# A nanobody against a bacterial ABM domain-containing protein

Target, an ABM domain-containing protein from bacteria: MTTLFVRHDVSDYAAWRKVYDEFRPVQKANGVTAEAVYQATDNPNDVTVTHEFATIEAAQAFGKLEELKAAMRKGGVLGTPTVWFTNKA

Starting nanobody, numbered sequentially along its chain: EVQLVESGGGLVQPGRSLTLSCAASGFKVEYYETGWYRQAPGKQRELVAAISLGRTKYADSVKGRFTISRDNAKNSIYLQMNSLRPEDTALYYCAARDFFEPEPTYWGQGTQVTVSS

Structure prediction before any mutation:
Amino acid sequence: MTTLFVRHDVSDYAAWRKVYDEFRPVQKANGVTAEAVYQATDNPNDVTVTHEFATIEAAQAFGKLEELKAAMRKGGVLGTPTVWFTNKA
Amino acid sequence: EVQLVESGGGLVQPGRSLTLSCAASGFKVEYYETGWYRQAPGKQRELVAAISLGRTKYADSVKGRFTISRDNAKNSIYLQMNSLRPEDTALYYCAARDFFEPEPTYWGQGTQVTVSS
Repeated sequence: MTTLFVRHDVSDYAAWRKVYDEFRPVQKANGVTAEAVYQATDNPNDVTVTHEFATIEAAQAFGKLEELKAAMRKGGVLGTPTVWFTNKA
Repeated sequence: EVQLVESGGGLVQPGRSLTLSCAASGFKVEYYETGWYRQAPGKQRELVAAISLGRTKYADSVKGRFTISRDNAKNSIYLQMNSLRPEDTALYYCAARDFFEPEPTYWGQGTQVTVSS
């Protein structure tokens, strides 16, 4: 089981969350088995998202989807996301 | 099929301005961290400026003098270089990095900028 972590700033959390929720069918179609959204305790626009996958290959493929890139742009993500892949220990 | 084509390099006098252009094909610039790197003779290639989702970053040596911009409709990025100095002399490369990769995937051929009297 692989968890993809993505941390980024957003310009407006509520607007970002709307786009994120609209993207859920694409997540599911591309192998995301569970997801969660976290806000930094000192900055609600500093957002960390987790996406779980059966395999690291599925997580890597999801990270390269143009639909994901388009969703990040539409959602008002700012700067370059911090991204890392983990295995459940 | 992916290409990055730089233009606008040349010989200019110190204190003058120059605009570099990079036309991309085969991918959308707005989906990548895109920017300019430079390599002077005998030195390592360094990041000059980058633009990604709504933000820019600059090397300390060029802050206040250089401005990166992006035109999504033309699928192009630009570097406005003001107050050029002899130490800005280098081969300037356009590059694009997938956010999920640590290194740029796509590179241009480079355009020479020479700042000399």

All structures and outcomes described here were computed from predicted models of the interface, not measured.

## R97S/D98Y

The first mutant, R97S/D98Y in CDR3, came out far behind the starting design in the prediction. Binder R97 had only grazed target T80, while D98 had formed a salt bridge with target K69. The substitutions removed both charges, and the mutant could not be placed reliably on the target. Either loss might have been responsible.

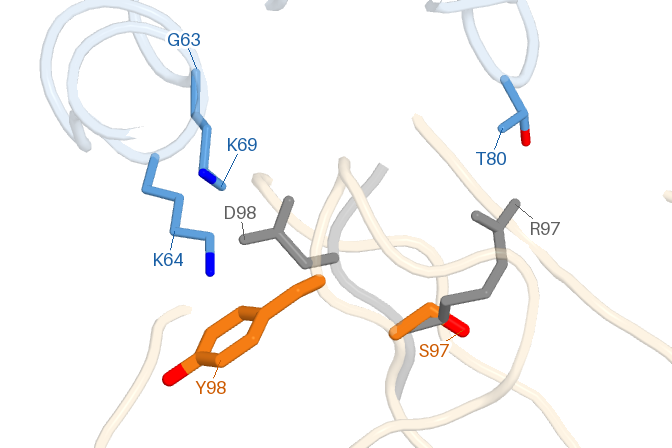
R97S/D98Y is overlaid on the earlier pose near target G63, K64, K69 and T80, with old side chains gray, new ones orange and target residues blue. In every panel, a dashed line is a polar contact in that particular model; the text counts only contacts that most of the models share.

## R55H/R97N

Combining R55H in CDR2 with R97N gave a mutant that greatly underperformed the starting design in silico. Binder R55 had lain along target L78 and G79 and paired with the carboxylate of target D9. Histidine, shorter and mostly neutral, would be a poor partner for that acid, but no dependable complex emerged to show what either substitution did.

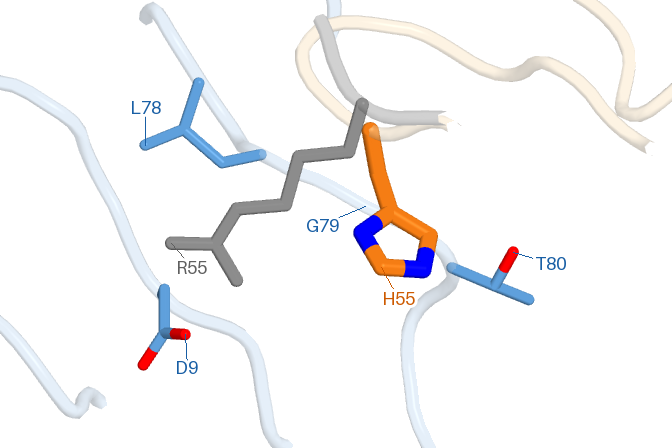
R55H is superimposed on the earlier pose beside target D9, L78, G79 and T80.

## L53I

The CDR2 substitution L53I fell far behind in the prediction. Leucine had nestled between helix residues M72 and R73 and loop residues V77 and L78 of the target, its backbone hydrogen-bonded to that of target G79. With isoleucine, the binding geometry became uncertain. Although the two are isomers, isoleucine branches next to the backbone and may have crowded this close approach of the main chains.

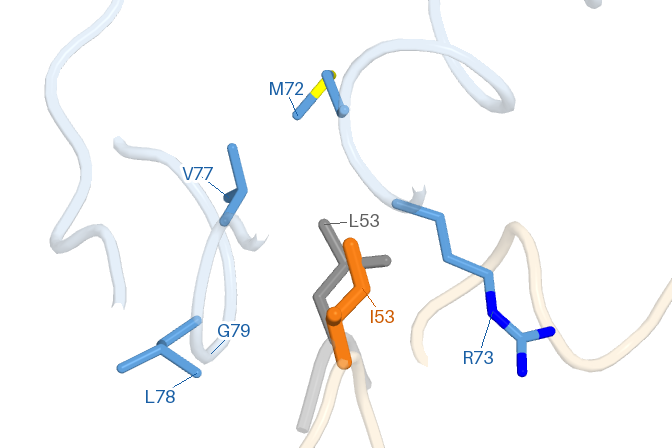
L53I is shown among target M72, R73, V77, L78 and G79.

## E33D/R55K

E33D/R55K, spanning CDR1 and CDR2, performed about level with the starting design in silico and was not retained. Binder D33 kept the hydrogen bond to target T80 and also rested against it, while K55 preserved the salt bridge to target D9. Elsewhere, binder E101 lost its ion pair with target K64. Shorter side chains of the same charge seemed adequate, at least together.

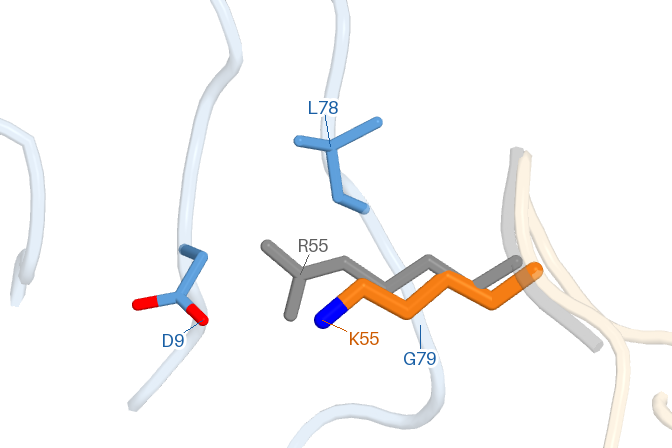
R55K appears beside target D9, L78 and G79.

## R97A

On its own, R97A underperformed the starting design by a wide margin in silico. The arginine had made only glancing contact with target T80, yet without it the nanobody had no well-defined placement. Its target contacts did not explain so large an effect; it may instead have supported the conformation of CDR3.

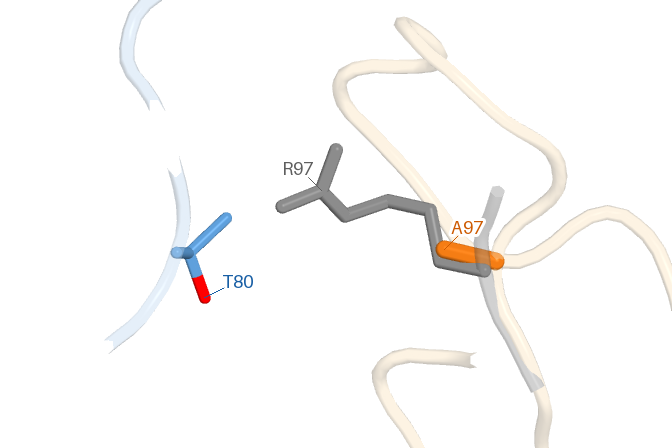
R97A is laid onto the earlier pose near target T80.

## Y31I/R97L

The prediction put Y31I/R97L far behind the starting design. In CDR1, Y31 had covered E66, K69 and A70 on a helical face of the target. Isoleucine lacks that broad ring, but the mutant yielded no trustworthy complex, and the loss of binder R97 might alone have sufficed.

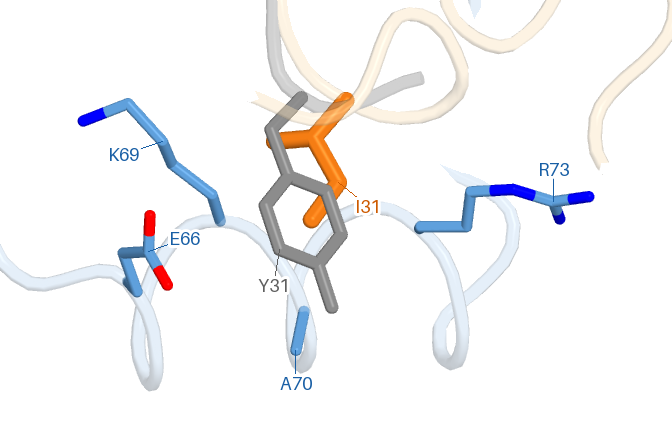
Y31I is overlaid on the earlier pose with target E66, K69, A70 and R73.

## R97N

R97N, tested singly, also finished far behind in the prediction. A polar amide did not restore a reliable binding geometry, which suggested that this CDR3 position needed the length or charge of arginine. It also meant that the earlier R55H/R97N result could not be blamed on histidine.

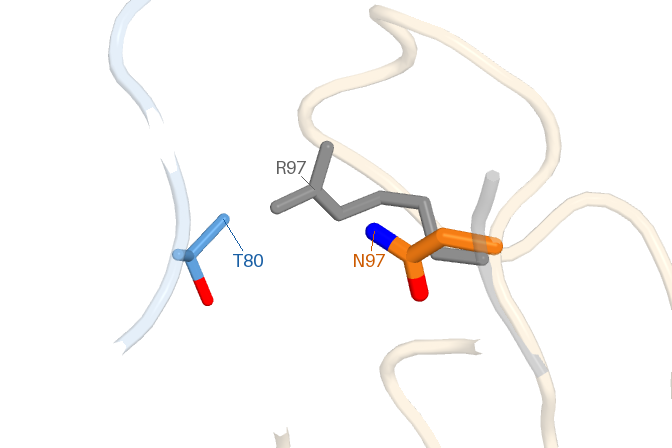
R97N is superimposed on the earlier pose next to target T80.

## F100W

Enlarging a CDR3 ring through F100W produced a mutant that underperformed in silico. Phenylalanine had occupied a largely hydrophobic patch formed by target strand residues L4, V6 and V83 and helix residues G63 and L68. Tryptophan reached target F85 but gave up the packing against L4 and V6. The larger indole apparently could not settle against the strands in the same way.

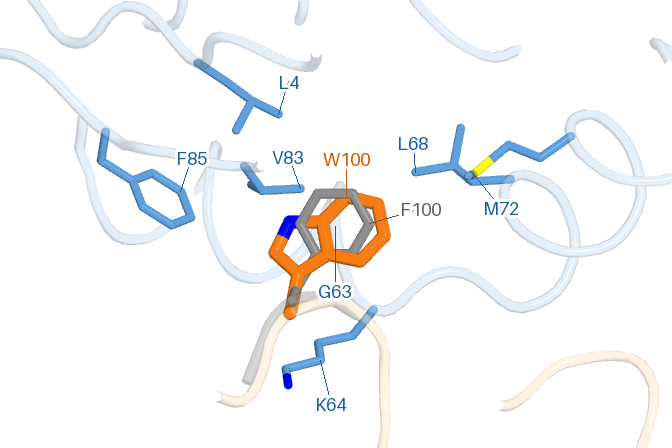
F100W is shown with target L4, G63, L68, V83 and F85.

## L53K/D98E

L53K/D98E came out far behind the starting design in the prediction. Lysine put a charge where leucine had met the nonpolar target residues M72 and V77, and glutamate lengthened the partner of target K69. Burying a charge is costly, but the modelled complex was too uncertain to interpret, and the two effects were not separated.

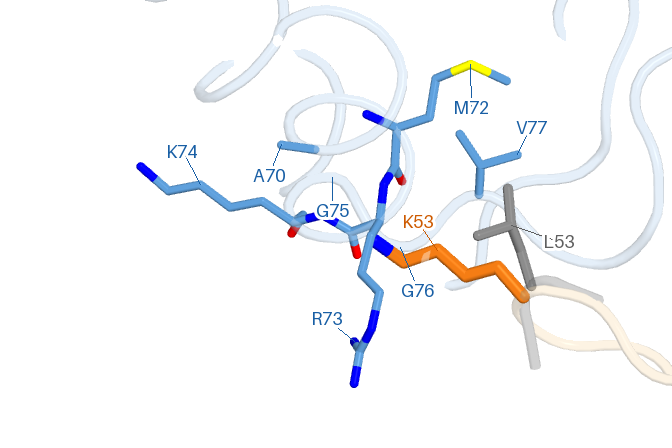
L53K is laid onto the earlier pose near target M72, R73 and V77.

## S52A

With S52A in CDR2, the nanobody came out ahead in the prediction, becoming the best design so far. Serine had hydrogen-bonded to the target backbone at G79 and T80 and to the T80 side chain, whereas alanine merely brushed these residues. The contacts alone did not explain the gain. A buried hydroxyl must give up its bonds to water, and those made here may not have repaid that cost.

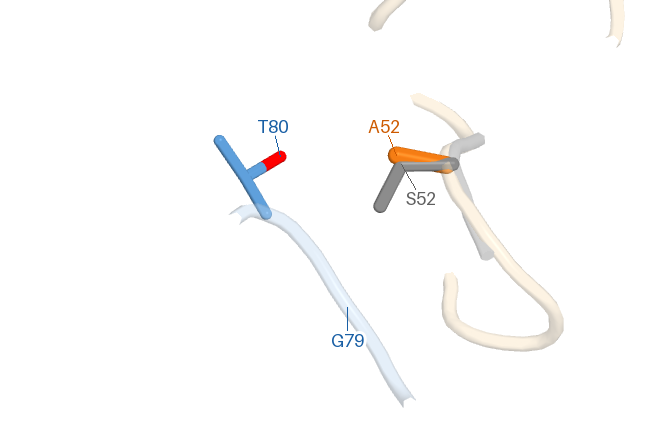
S52A appears next to target G79 and T80.

## L53F/E101A

Added to the S52A design, L53F/E101A outperformed it in silico, and both substitutions were carried forward. Binder F53 kept the backbone hydrogen bond to target G79 and the packing of leucine, and it reached target M72, which leucine had not engaged in the S52A design. The ring plausibly filled the junction of helix and loop more completely.

In CDR3, A101 gave up the salt bridge to target K64. Binder F99 shifted from target M72 to K69 and T80, and binder F100 also met K69. This mutant alone could not apportion the credit.

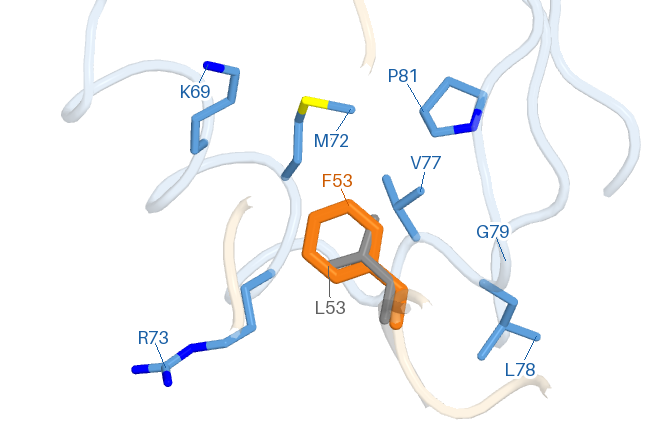
L53F is shown among target M72, R73, V77, L78 and G79.

## Y31D

Y31D in CDR1 fell behind the best design so far in the prediction. Aspartate still touched target K69 and gained a salt bridge to R73, but it brought a negative charge close to target E66. Binder F99 and F100 also lost contact with K69, although binder Y32 now hydrogen-bonded to it. Repulsion and lost aromatic packing probably outweighed the new polar contacts.

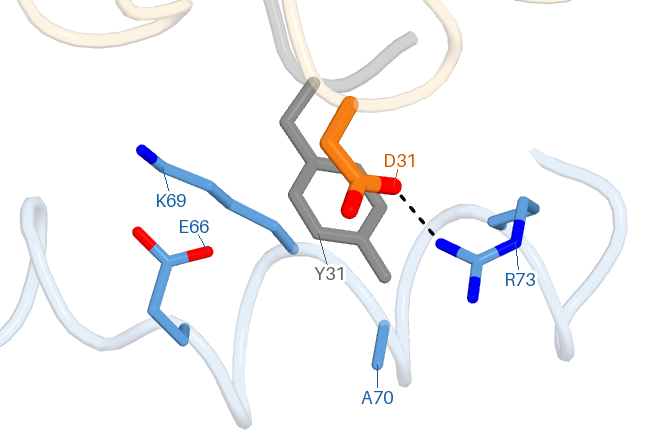
Y31D is drawn with target E66, K69, A70 and R73.

## T105S

The CDR3 substitution T105S left performance essentially unchanged in silico and was not kept. Neither residue made persistent contact with the target, consistent with a methyl group that mattered little to recognition.

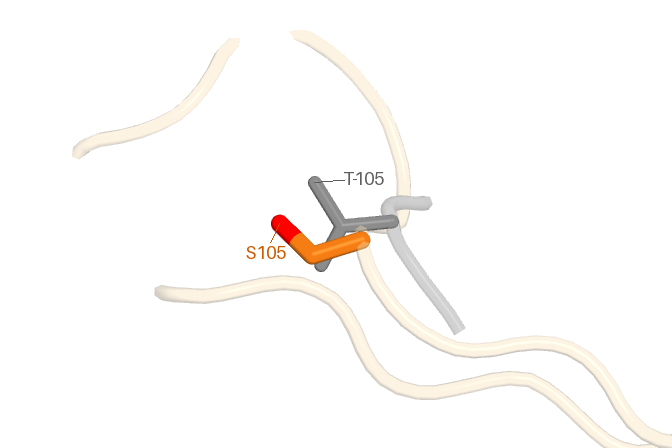
T105S is shown with no target residue near enough to draw.

## Y31H/E33N

A double substitution in CDR1, Y31H/E33N, heavily underperformed the best design so far in silico. Histidine stayed against target K69 and A70 and hydrogen-bonded to E66, while asparagine kept a hydrogen bond to target T80. However, binder E30 lost its salt bridge with target R73, and binder F99 and F100 parted from target K69. These indirect losses may explain why two locally reasonable replacements cost so much together.

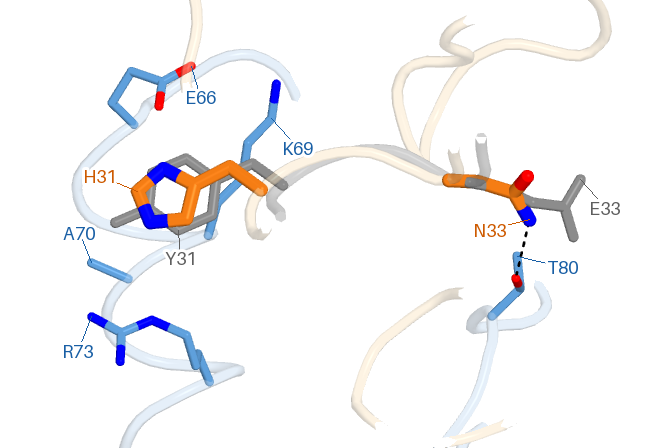
Y31H/E33N appears beside target E66, K69, A70, R73 and T80.

## F99P/F100R

In the prediction, F99P/F100R ended far behind the best design so far. Binder F99 had rested on target K69, T80 and P81, and F100 had filled the hydrophobic patch. Without these CDR3 rings, no credible arrangement of the complex emerged. Proline may have distorted the loop, and arginine would be poorly suited to a site lined with leucine and valine.

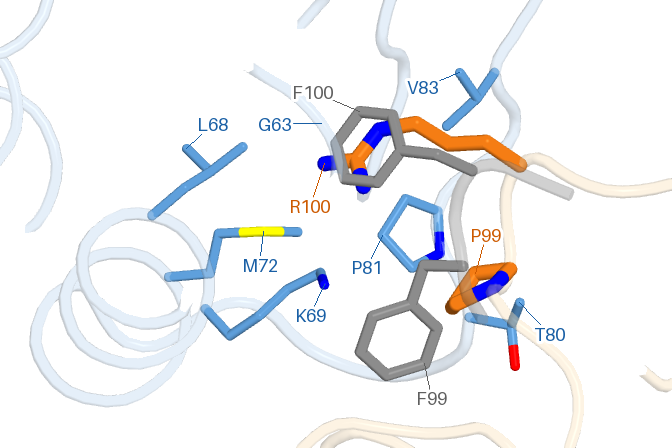
F99P/F100R is overlaid on the earlier pose near target L68, K69, T80, P81 and V83.

## F53L

The reversion F53L underperformed the best design so far in silico. Leucine held the backbone hydrogen bond to target G79 but did not reach M72, and binder F99 moved from target T80 back to M72. Because A101 remained, this comparison isolated a predicted advantage for phenylalanine at binder position 53.

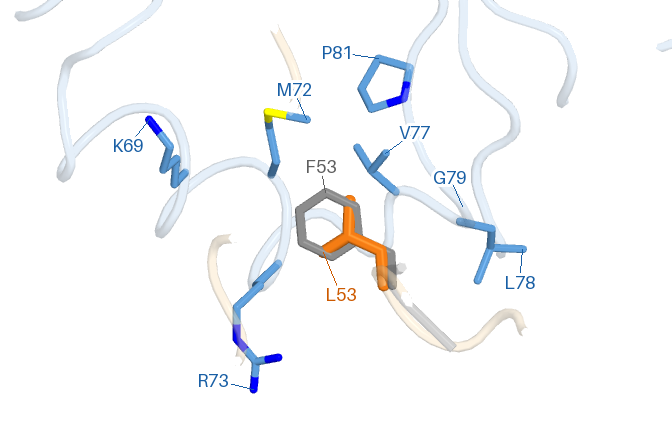
F53L is shown with target M72, R73, V77, L78 and G79.

## F53L/P102R

Pairing F53L with P102R in CDR3 left the mutant far behind in the prediction. Leucine again fell short of target M72, and this time binder F100 lost contact with target K69. Neither residue at binder position 102 engaged the target steadily. The larger setback than with F53L alone suggested an indirect cost, perhaps because proline had stiffened the loop carrying F100.

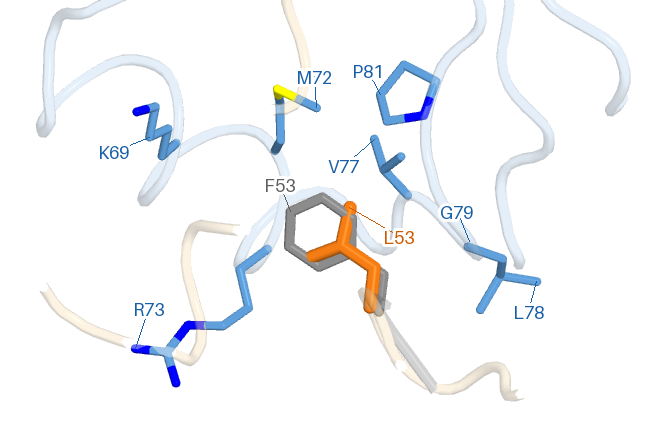
F53L is drawn near target K69, M72, R73, V77 and P81.

## R55K/F100I

R55K/F100I underperformed the best design so far in silico. Lysine maintained the salt bridge to target D9, but isoleucine touched only target G63 and K64, leaving L4, V6, L68 and V83. Since R55K had been tolerated alongside E33D, the vacated hydrophobic patch was the likelier cause, though F100I was never tested alone.

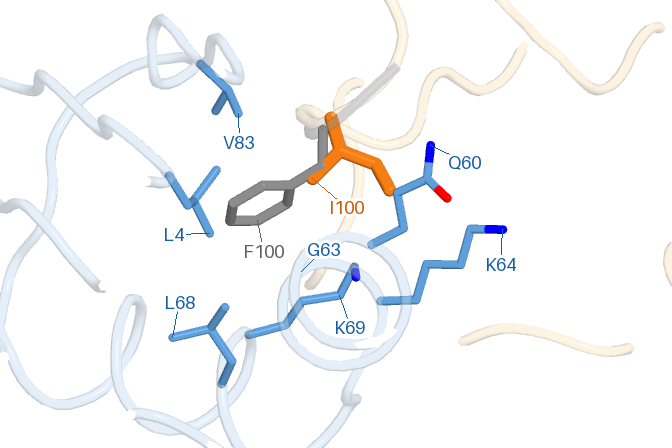
F100I appears with target L4, G63, K64, L68 and V83.

## V29A

V29A in CDR1 came out ahead of the best design so far in the prediction and was retained. Neither valine nor alanine had a lasting contact with the target, so the contacts offered no explanation. The smaller side chain may have helped the loop present the neighbouring E30 and Y31.

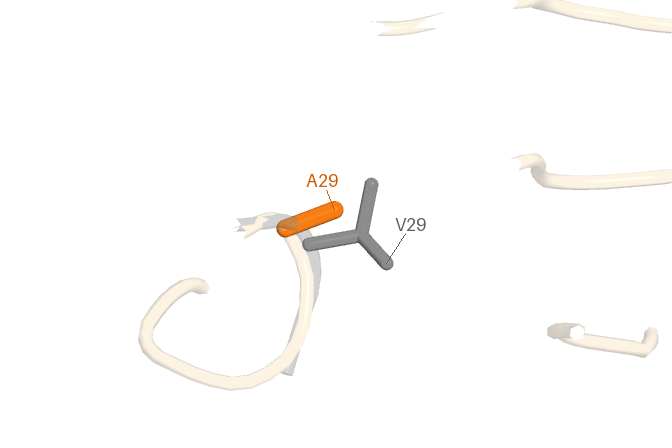
V29A is shown with no target residue within drawing range.

## V29A/S52A/L53F/E101A

The best design overall carried V29A/S52A/L53F/E101A. It came out far ahead of the starting nanobody in the prediction, with an interface modelled at moderate confidence.

Final sequence: EVQLVESGGGLVQPGRSLTLSCAASGFKAEYYETGWYRQAPGKQRELVAAIAFGRTKYADSVKGRFTISRDNAKNSIYLQMNSLRPEDTALYYCAARDFFAPEPTYWGQGTQVTVSS

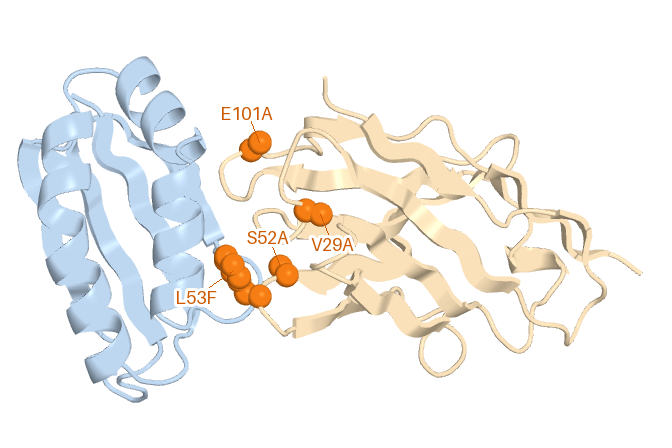
The whole final complex shows the target in pale blue and the binder in pale orange, with the side chains of V29A/S52A/L53F/E101A as orange spheres.

Against this target, the predictions favored aromatic packing flanked by complementary charges. Binder F53 suited the junction around target M72 and V77, where it also made a backbone hydrogen bond to G79. Binder F100 fitted the patch around target L4, V6, L68 and V83, with F99 beside target P81 and Y31 across the target helix. Among the polar contacts, the binder acids E30 and D98 paired with target R73 and K69, a positive side chain at binder position 55 met target D9, and binder E33 hydrogen-bonded to target T80. Alanine was preferred at binder positions 29 and 52, and the salt bridge from position 101 appeared dispensable.

The predictions disfavored isoleucine at binder position 53, tryptophan at 100 and an acid at 31 beside target E66, as well as combinations that put a charge at 53 or 100 or removed the ring of F100. They also favored keeping binder R97 and P102, which scarcely met the target but may have held CDR3 in shape.